The starting design is a nanobody modelled against a mostly helical face of bacterial holo-[acyl-carrier-protein] synthase.

Target sequence: MICGLGIDLVEISRIEQMLARWPERFVQRVFTPEEIALCESRGNRAAAFAARFAAKEAFSKALGTGVDKNFSWKDFAVHNHENGRPQPALSSRLAKRLQGTAVHVSLSHSDHYATAVVILEKTAWKI

Starting binder: QVQLQESGGGLVQPGGSLRLSCAASGTDYVPLYMGWYRQAPGKERELVASITSSGSANYAESVEGRFTISRDNVKNTLYLQMNSLKPEDTAMYYCRDLIFGSWGQGTQVTVSS

Backbone model:
């Protein structure tokens, strides 16, 4: 049963401005080390960061809480599977809260925008 | 680091309206994620509303349907339209940059019966 859905759209140029102005503080505050390594390895690093920022915002919408005491930026990350598909990663705190909930993510971008969709799906498990 | 300055607070009767503003200065960027918080006497600071760079808003249950957060990216200004004000809305209201955690100085809202 789908129990949460979020979509977000982010201008890549705004992420470019943040990366240019605060290359260390913005990146280290918002992204996990694994996300940073992945994004820095891409030809269009700004688009890679923008897509993952959109995913974090989409996830917060799927939770219905926004960014607050129940969600911080690094609690939800997007890594890659061996085949290059995006793979959601949760902090241990958030994984405990969402026990019995599957998390799905999809990313895309154009020249100017990055987007992400996040779906929360409850399994049959009761806690 | 961005500087945030709130304005628009004041004294208002129950049922009245106020519009708070938060001007962001000291930078040429538009903050990605902004919010309004409030702190009533003797209480902890609480999130009232937040808004993404694309305009998606979230609200605390106690204010949903009465308050509206919005932003003007050209003026680099965050707004909170507060309608149907109640005495329990009396608090110091703060804006915050939710990426870097910067706070404004606050503006007092007092709803007196």
């Amino acid at each position: 049963m789908i129990c949460g859905l979020g979509i977000d759209l982010v201008e890549i140029s705004r992420i470019e401005q943040m990366l240019a102005r605060w290359p260390e503080r913005f990146v280290q505050r918002v992204f996990t080390p694994e996300e940073i390594a992945l994004c820095e390895s891409r030809g269009n690093r700004a688009a890679a960061f923008a897509a993952r920022f959109a995913a974090k915002e989409a996830f917060s919408k799927a939770l219905g809480t926004g960014v607050d005491k129940n969600f911080s930026w690094k609690d939800f990350a997007v890594h890659n599977h061996e085949n290059g598909r995006p793979q959601p990663a949760l902090s241990s705190r958030l994984a405990k809260r969402l026990q019995g909930t599957a998390v799905h993510v999809s990313l895309s971008h154009s020249d100017h925008y990055a987007t992400a969709v996040v779906i929360l799906e409850k399994t049959a498990w009761k806690i | 680091q961005v500087q945030l300055q709130e304005s628009g607070g004041g004294l208002v009767q129950p049922g009245g309206s106020l519009r708070l503003s938060c001007a962001a200065s000291g930078t040429d960027y538009v903050p990605l994620y902004m919010g309004w918080y409030r702190q009533a006497p003797g209480k902890e600071r609480e999130l009232v509303a937040s808004i993404t760079s694309s305009g998606s808003a979230n609200y605390a249950e106690s204010v949903e349907g009465r308050f509206t957060i919005s932003r003007d990216n050209v003026k680099n200004t965050l707004y909170l339209q507060m309608n149907s004000l109640k005495p329990e809305d009396t608090a110091m209201y703060y804006c915050r940059d939710l990426i870097f955690g910067s706070w404004g100085q606050g503006t007092q809202v007092t709803v007196s019966s």

All structures and binding effects here are computed, not measured in a laboratory. Numbering runs sequentially along each chain, without an antibody scheme.

The binder's Leu32 in CDR1 and Ile99 and Phe100 in CDR3 cover a hydrophobic patch formed by target Met18, Trp22, Phe26, Val30, Phe53 and Trp73. Charged target residues border it, including Arg14, Arg21, Arg29 and Glu57. Each step makes swaps in the current lead, the best binder so far.

## Step 1: T27Q and F100A

Thr27 grazes target Arg21 and Trp22, while Phe100 rests against target Met18, Trp22, Arg25 and Phe26. What would you anticipate from T27Q with F100A?

A large predicted decline, with no reliable placement of the binder. Removing the aromatic ring probably leaves much of the patch uncovered. The start remains the lead.

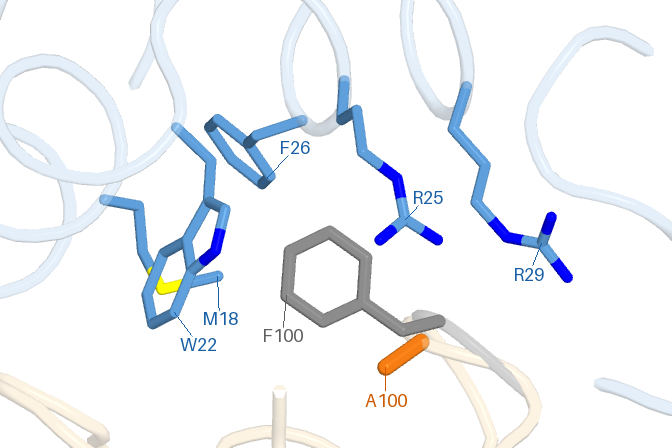
F100A overlaid on the earlier pose near target Met18, Trp22 and Phe26, with the old side chain gray, the new orange and the target blue. These views use one predicted model apiece and draw its polar contacts as dashes; the text follows the consensus of the predictions, so the two can differ.

## Step 2: L32F and N58S

Leu32 contacts target Arg14, Met18, Phe26 and Phe53, and Asn58 skims target Gly64 and Gly66. What is the effect of L32F with N58S?

Neutral, by prediction, so neither is kept. Phe32 meets target Arg14, Ile15 and Phe53, while Ser58 has no lasting contact. Another hydrophobic side chain can apparently serve at 32.

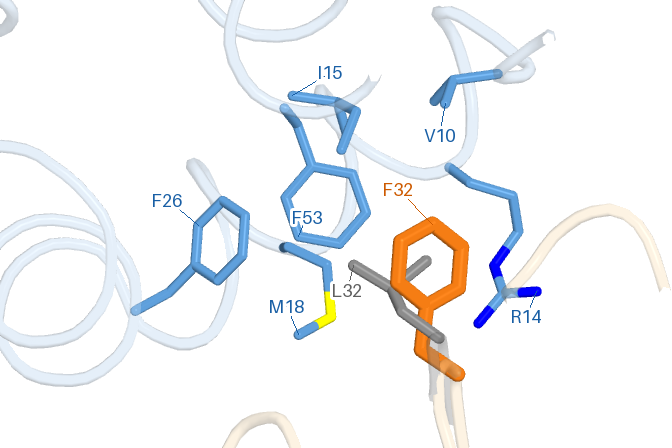
L32F among target Arg14, Ile15, Met18, Phe26 and Phe53.

## Step 3: N58D and L98D

Asn58 lies at the interface's edge, and Leu98 makes a backbone hydrogen bond with target Trp73. Is there any benefit from N58D with L98D?

None: the pair is a predicted liability and is dropped. No dependable pose emerges, but a carboxylate may be costly beside the target's tryptophan.

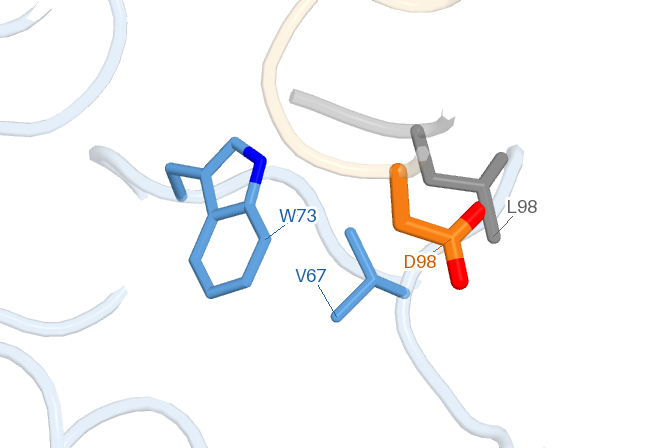
L98D beside target Val67 and Trp73.

## Step 4: N58Y and I99M

Asn58 contributes little contact, whereas Ile99 nestles among target Phe26, Val30, Phe53 and Trp73. Does N58Y with I99M leave binding intact?

No, predicted binding is badly impaired, and the lead stands. The placement is uncertain. Longer, flexible methionine may fit poorly, though the tyrosine could share the blame.

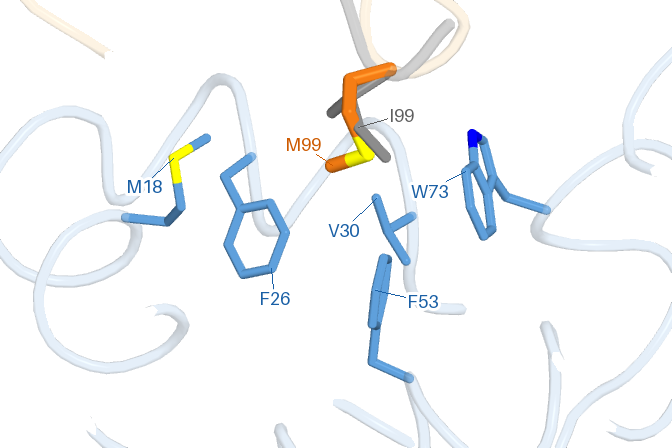
I99M among target Phe26, Val30, Phe53 and Trp73.

## Step 5: Y29N and G101A

Tyr29 leans on target Met18 and Trp22, and Gly101 brushes target Arg29. What would you expect from Y29N with G101A?

Essentially no predicted change, so neither is adopted. Asn29 hydrogen-bonds to target Gln17, and binder Ser53 to target Glu57, perhaps offsetting the lost packing. Ala101 stays marginal.

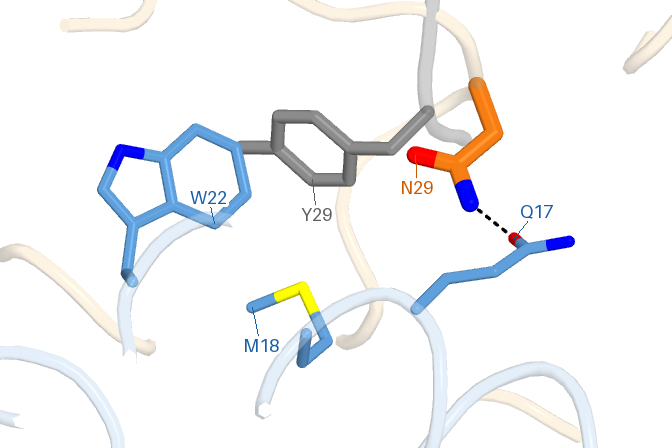
Y29N near target Gln17, Met18 and Trp22.

## Step 6: V30Q and S54Y

Binder Val30 lies against target Arg14, sharing a backbone hydrogen bond, and Ser54 hydrogen-bonds to target Asp8. Which word describes the effect of V30Q with S54Y?

Negative, in the prediction, and both are discarded. With no convincing pose, one can only suspect that the larger side chains disturb those bonds.

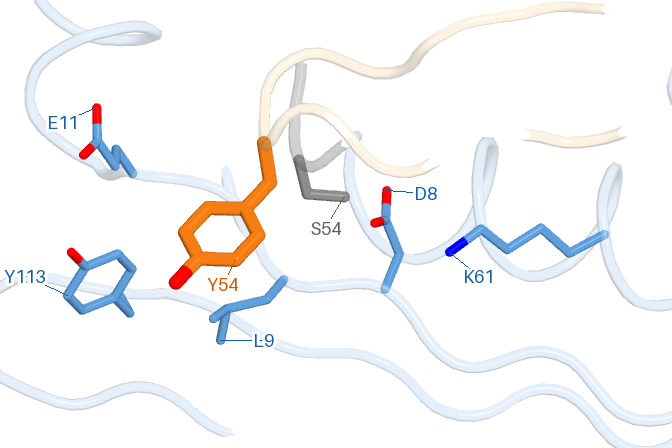
S54Y near target Asp8, Leu9 and Lys61.

## Step 7: G26I and D28H

Gly26 has no regular partner, while Asp28 forms a salt bridge with target Arg21. Is anything gained from G26I with D28H?

No benefit and no harm are predicted, so the lead stays. Ile26 reaches target Trp22, while His28 hardly meets target Arg21. New packing may balance the lost bridge.

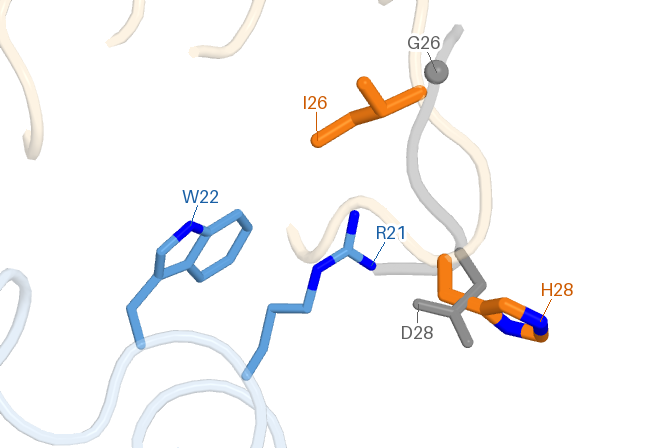
D28H and G26I beside target Arg21 and Trp22.

## Step 8: L32I and I99T

Leu32 and Ile99 both press on target Phe26 and Phe53. Does binding survive L32I with I99T?

No, modelled binding suffers greatly, and the pair is rejected. The binder finds no clear position. Altered branching at 32 and a hydroxyl at 99 could each spoil the hydrophobic fit.

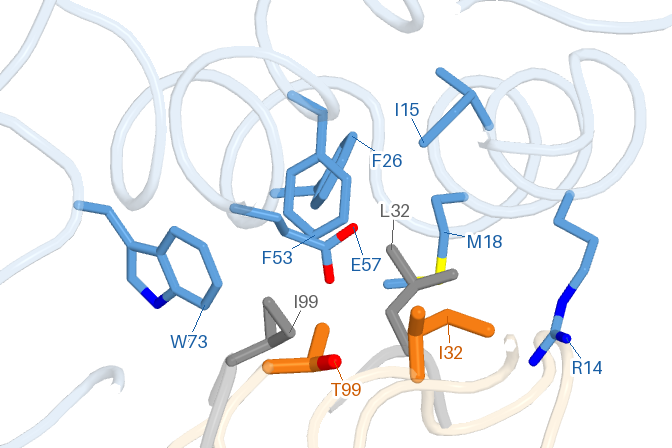
L32I and I99T overlaid on the earlier pose near target Phe26, Phe53 and Trp73.

## Step 9: D28E and Y29L

Asp28 pairs with target Arg21, and Tyr29 touches target Met18 and Trp22. If you tried D28E with Y29L, what would you anticipate?

A predicted improvement, making this the current lead. Glu28 keeps the salt bridge, while Leu29 has no stable contact, and some packing on target Glu57 and Val30 disappears. The contacts do not explain the gain.

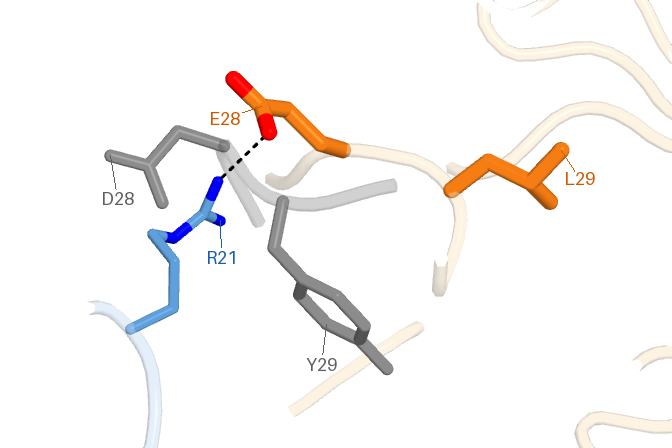
Y29L and D28E near target Arg21, with the old binder overlaid on the new pose.

## Step 10: R96W and I99Q

Arg96 makes no consistent contact, and Ile99 now sits against target Phe26, Phe53 and Trp73. What is the effect of R96W with I99Q?

Strongly negative, as computed, so neither is kept. The pose is unresolved, but a polar amide probably suits this aromatic pocket poorly.

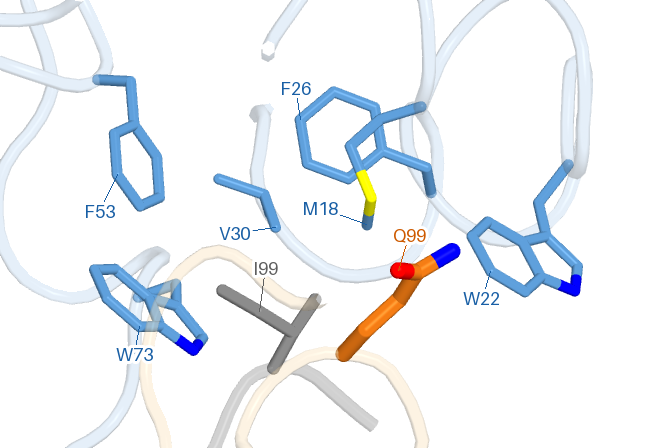
I99Q overlaid on the earlier pose among target Phe26, Phe53 and Trp73.

## Step 11: I99L and F100Y

Ile99 and Phe100 share target Phe26, with Phe100 also covering target Met18, Trp22 and Arg25. Any benefit from I99L with F100Y?

None. They are a severe predicted liability and are dropped. No trustworthy pose remains, suggesting that even shifted branching or an added hydroxyl can matter here.

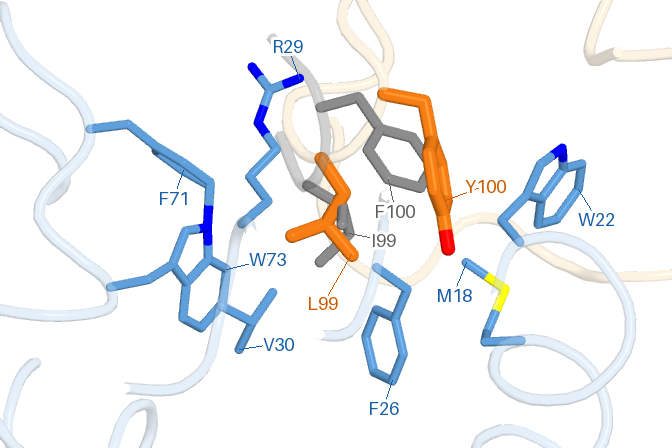
I99L and F100Y near target Trp22, Phe26 and Trp73.

## Step 12: L32I and S53R

Leu32 now touches target Ile15 alongside its original partners, and Ser53 has a backbone hydrogen bond with target Arg14. Does L32I with S53R preserve binding?

No, predicted binding falls sharply, and the lead holds. The placement is unclear. Isoleucine may fit badly, or Arg53 may repel target Arg14.

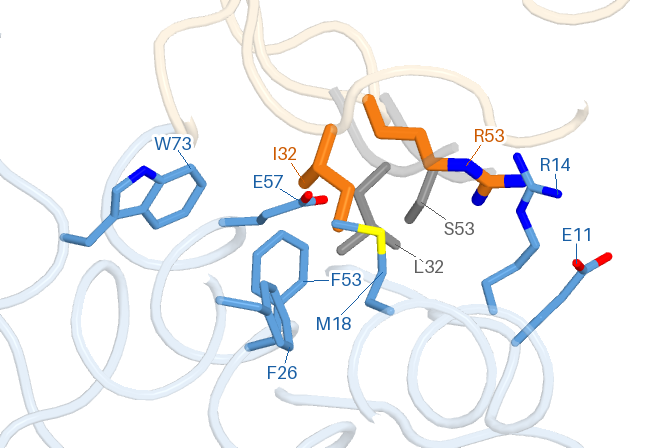
L32I and S53R near target Arg14, Phe53 and Glu57.

## Step 13: I99L and F100I

Ile99 and Phe100 span the patch from target Trp73 to Trp22. What would you expect from I99L with F100I?

A steep predicted decline, so both are set aside. No firm pose appears although both side chains remain hydrophobic, which suggests that shape matters too.

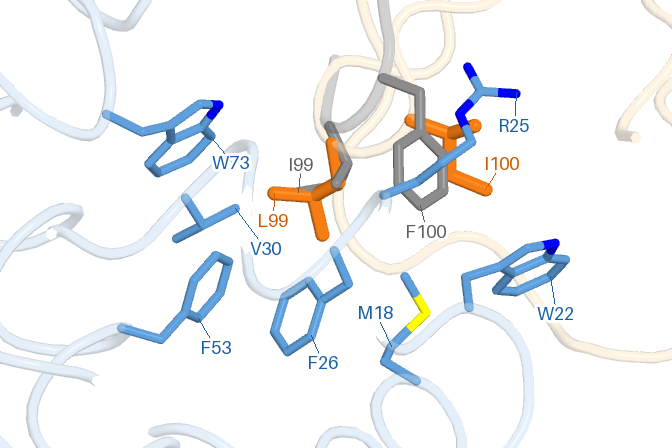
I99L and F100I among target Trp22, Phe26, Phe53 and Trp73.

## Step 14: R96D and I99P

Arg96 lacks a steady partner, while Ile99 fills its pocket and makes a backbone hydrogen bond with target Arg29. What is the effect of R96D with I99P?

Negative, by prediction, leaving the lead unchanged. Asp96 gains a salt bridge with target Arg29, but Pro99 shifts to target Met18 and Trp22. Lost pocket packing and backbone bonds at 98 and 99 probably outweigh the bridge.

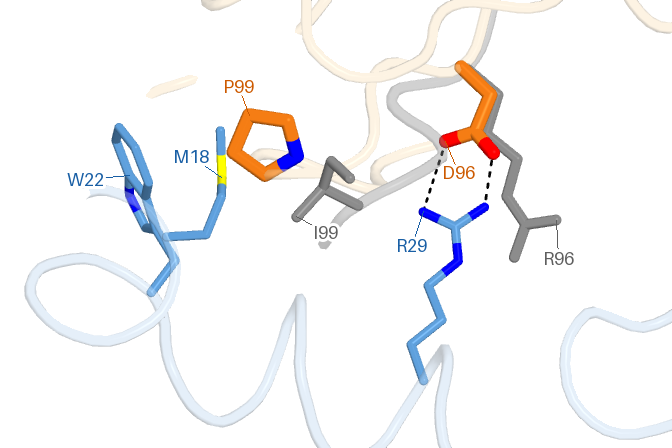
I99P and R96D near target Met18, Trp22 and Arg29, with the old binder overlaid on the new pose.

## Step 15: Y33R and I99V

Tyr33 rests on target Val67 and Trp73, and Ile99 on target Phe26, Phe53 and Trp73. Is there any benefit from Y33R with I99V?

Yes, a large predicted benefit, and this becomes the current lead. Arg33 forms a salt bridge with target Glu57 while lying against target Trp73. Val99 retains target Phe26 and the backbone bond with target Arg29. The charge pair plausibly helps while valine preserves isoleucine's branching, though neither swap is tested alone.

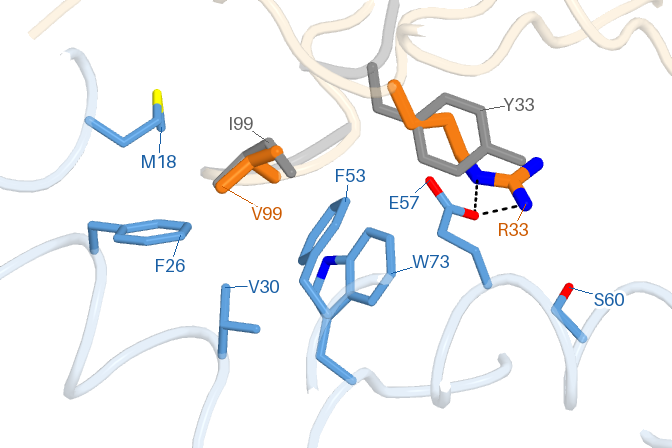
I99V and Y33R near target Phe26, Glu57 and Trp73.

## Step 16: P31L and L32Y

Pro31 only brushes target Arg14, while Leu32 sits among target Arg14, Ile15, Met18, Phe26 and Phe53. Does P31L with L32Y leave binding intact?

No, predicted binding is greatly weakened, and neither is kept. Leu31 contacts target Arg14, Gln17 and Met18, but Tyr32 moves to target Trp22. Since phenylalanine seems tolerated, the hydroxyl or the loss of proline's rigidity may be responsible.

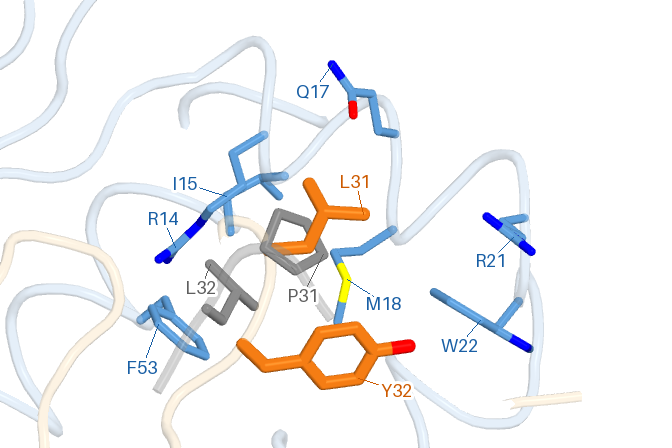
L32Y and P31L near target Arg14, Gln17, Met18 and Trp22.

## Step 17: L29N and L32Q

Leu29 just reaches target Arg21, and Leu32 occupies its hydrophobic hollow. What would you anticipate from L29N with L32Q?

A large predicted decline without a settled pose, so the lead stays. Asn29 appears harmless in step 5, making polar Gln32 the likelier cause.

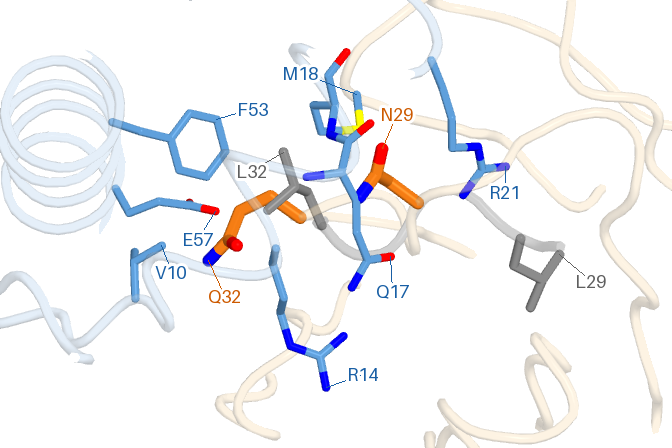
L32Q and L29N overlaid on the earlier pose near target Met18, Arg21 and Phe53.

## Step 18: R33K and L98K

Arg33 engages target Glu57 and Trp73, and Leu98 has its backbone bond with that tryptophan. What is the effect of R33K with L98K?

Negative, as modelled, and both are dropped. The salt bridge and backbone bond persist, so the contacts offer no clear explanation.

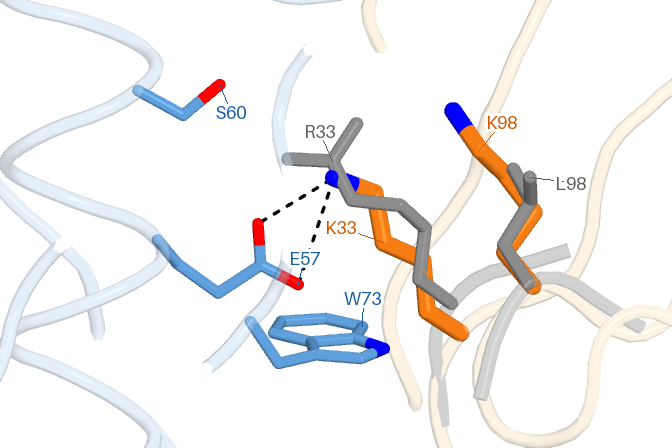
R33K and L98K beside target Glu57, Ser60 and Trp73.

## Step 19: P31N and L98V

Pro31 grazes target Arg14, and Leu98 bonds through the backbone with target Trp73. Any benefit from P31N with L98V?

None: they are a major predicted liability and are not kept. Asn31 and Val98 pack against those respective partners, but binder Leu32 loses target Ile15, Phe26 and Phe53. That indirect loss probably outweighs the local gains.

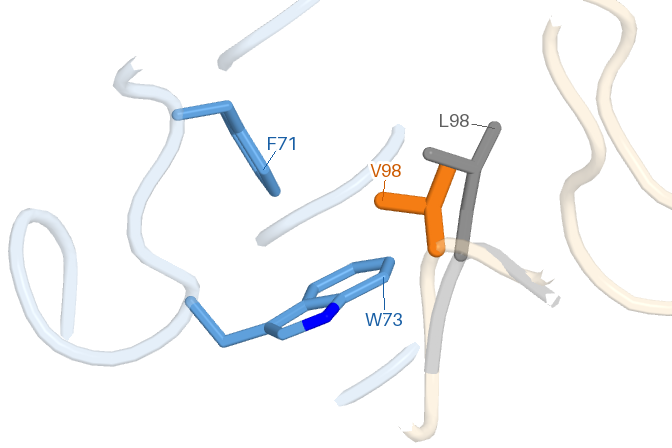
L98V beside target Phe71 and Trp73.

## The resulting design

The best design carries D28E, Y29L, Y33R and I99V. It is predicted to bind far better than the start, with a confidently modelled interface.

Final binder: QVQLQESGGGLVQPGGSLRLSCAASGTELVPLRMGWYRQAPGKERELVASITSSGSANYAESVEGRFTISRDNVKNTLYLQMNSLKPEDTAMYYCRDLVFGSWGQGTQVTVSS

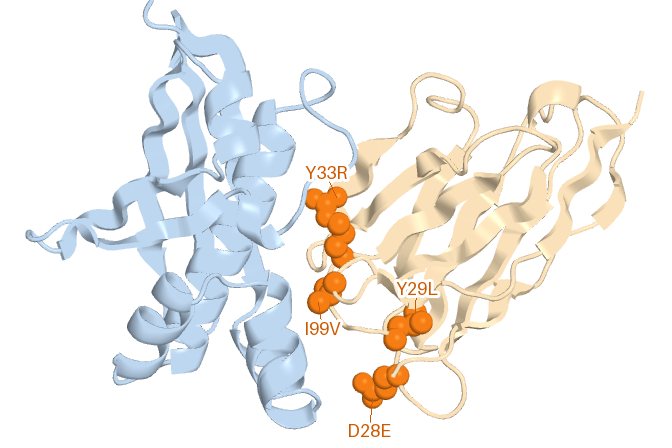
The final complex, with the target pale blue, the binder pale orange and side chains that differ from the start as orange spheres.

Because the swaps come in pairs, individual preferences are inferences. The predictions favor a closely fitted hydrophobic core: leucine or perhaps phenylalanine at binder position 32, beta-branched valine or isoleucine at 99, and phenylalanine at 100, gathered around target Phe26. Beside it, they favor arginine at 33 to engage target Glu57 and Trp73, leucine at 98, and CDR3 backbone hydrogen bonds with target Trp73 and Arg29.

Binder positions 26, 28, 29 and 101 appear more forgiving. The predictions argue against polar side chains in the core, other shapes at 99 and 100, charge at 98, and changes that pull Leu32 from its hollow.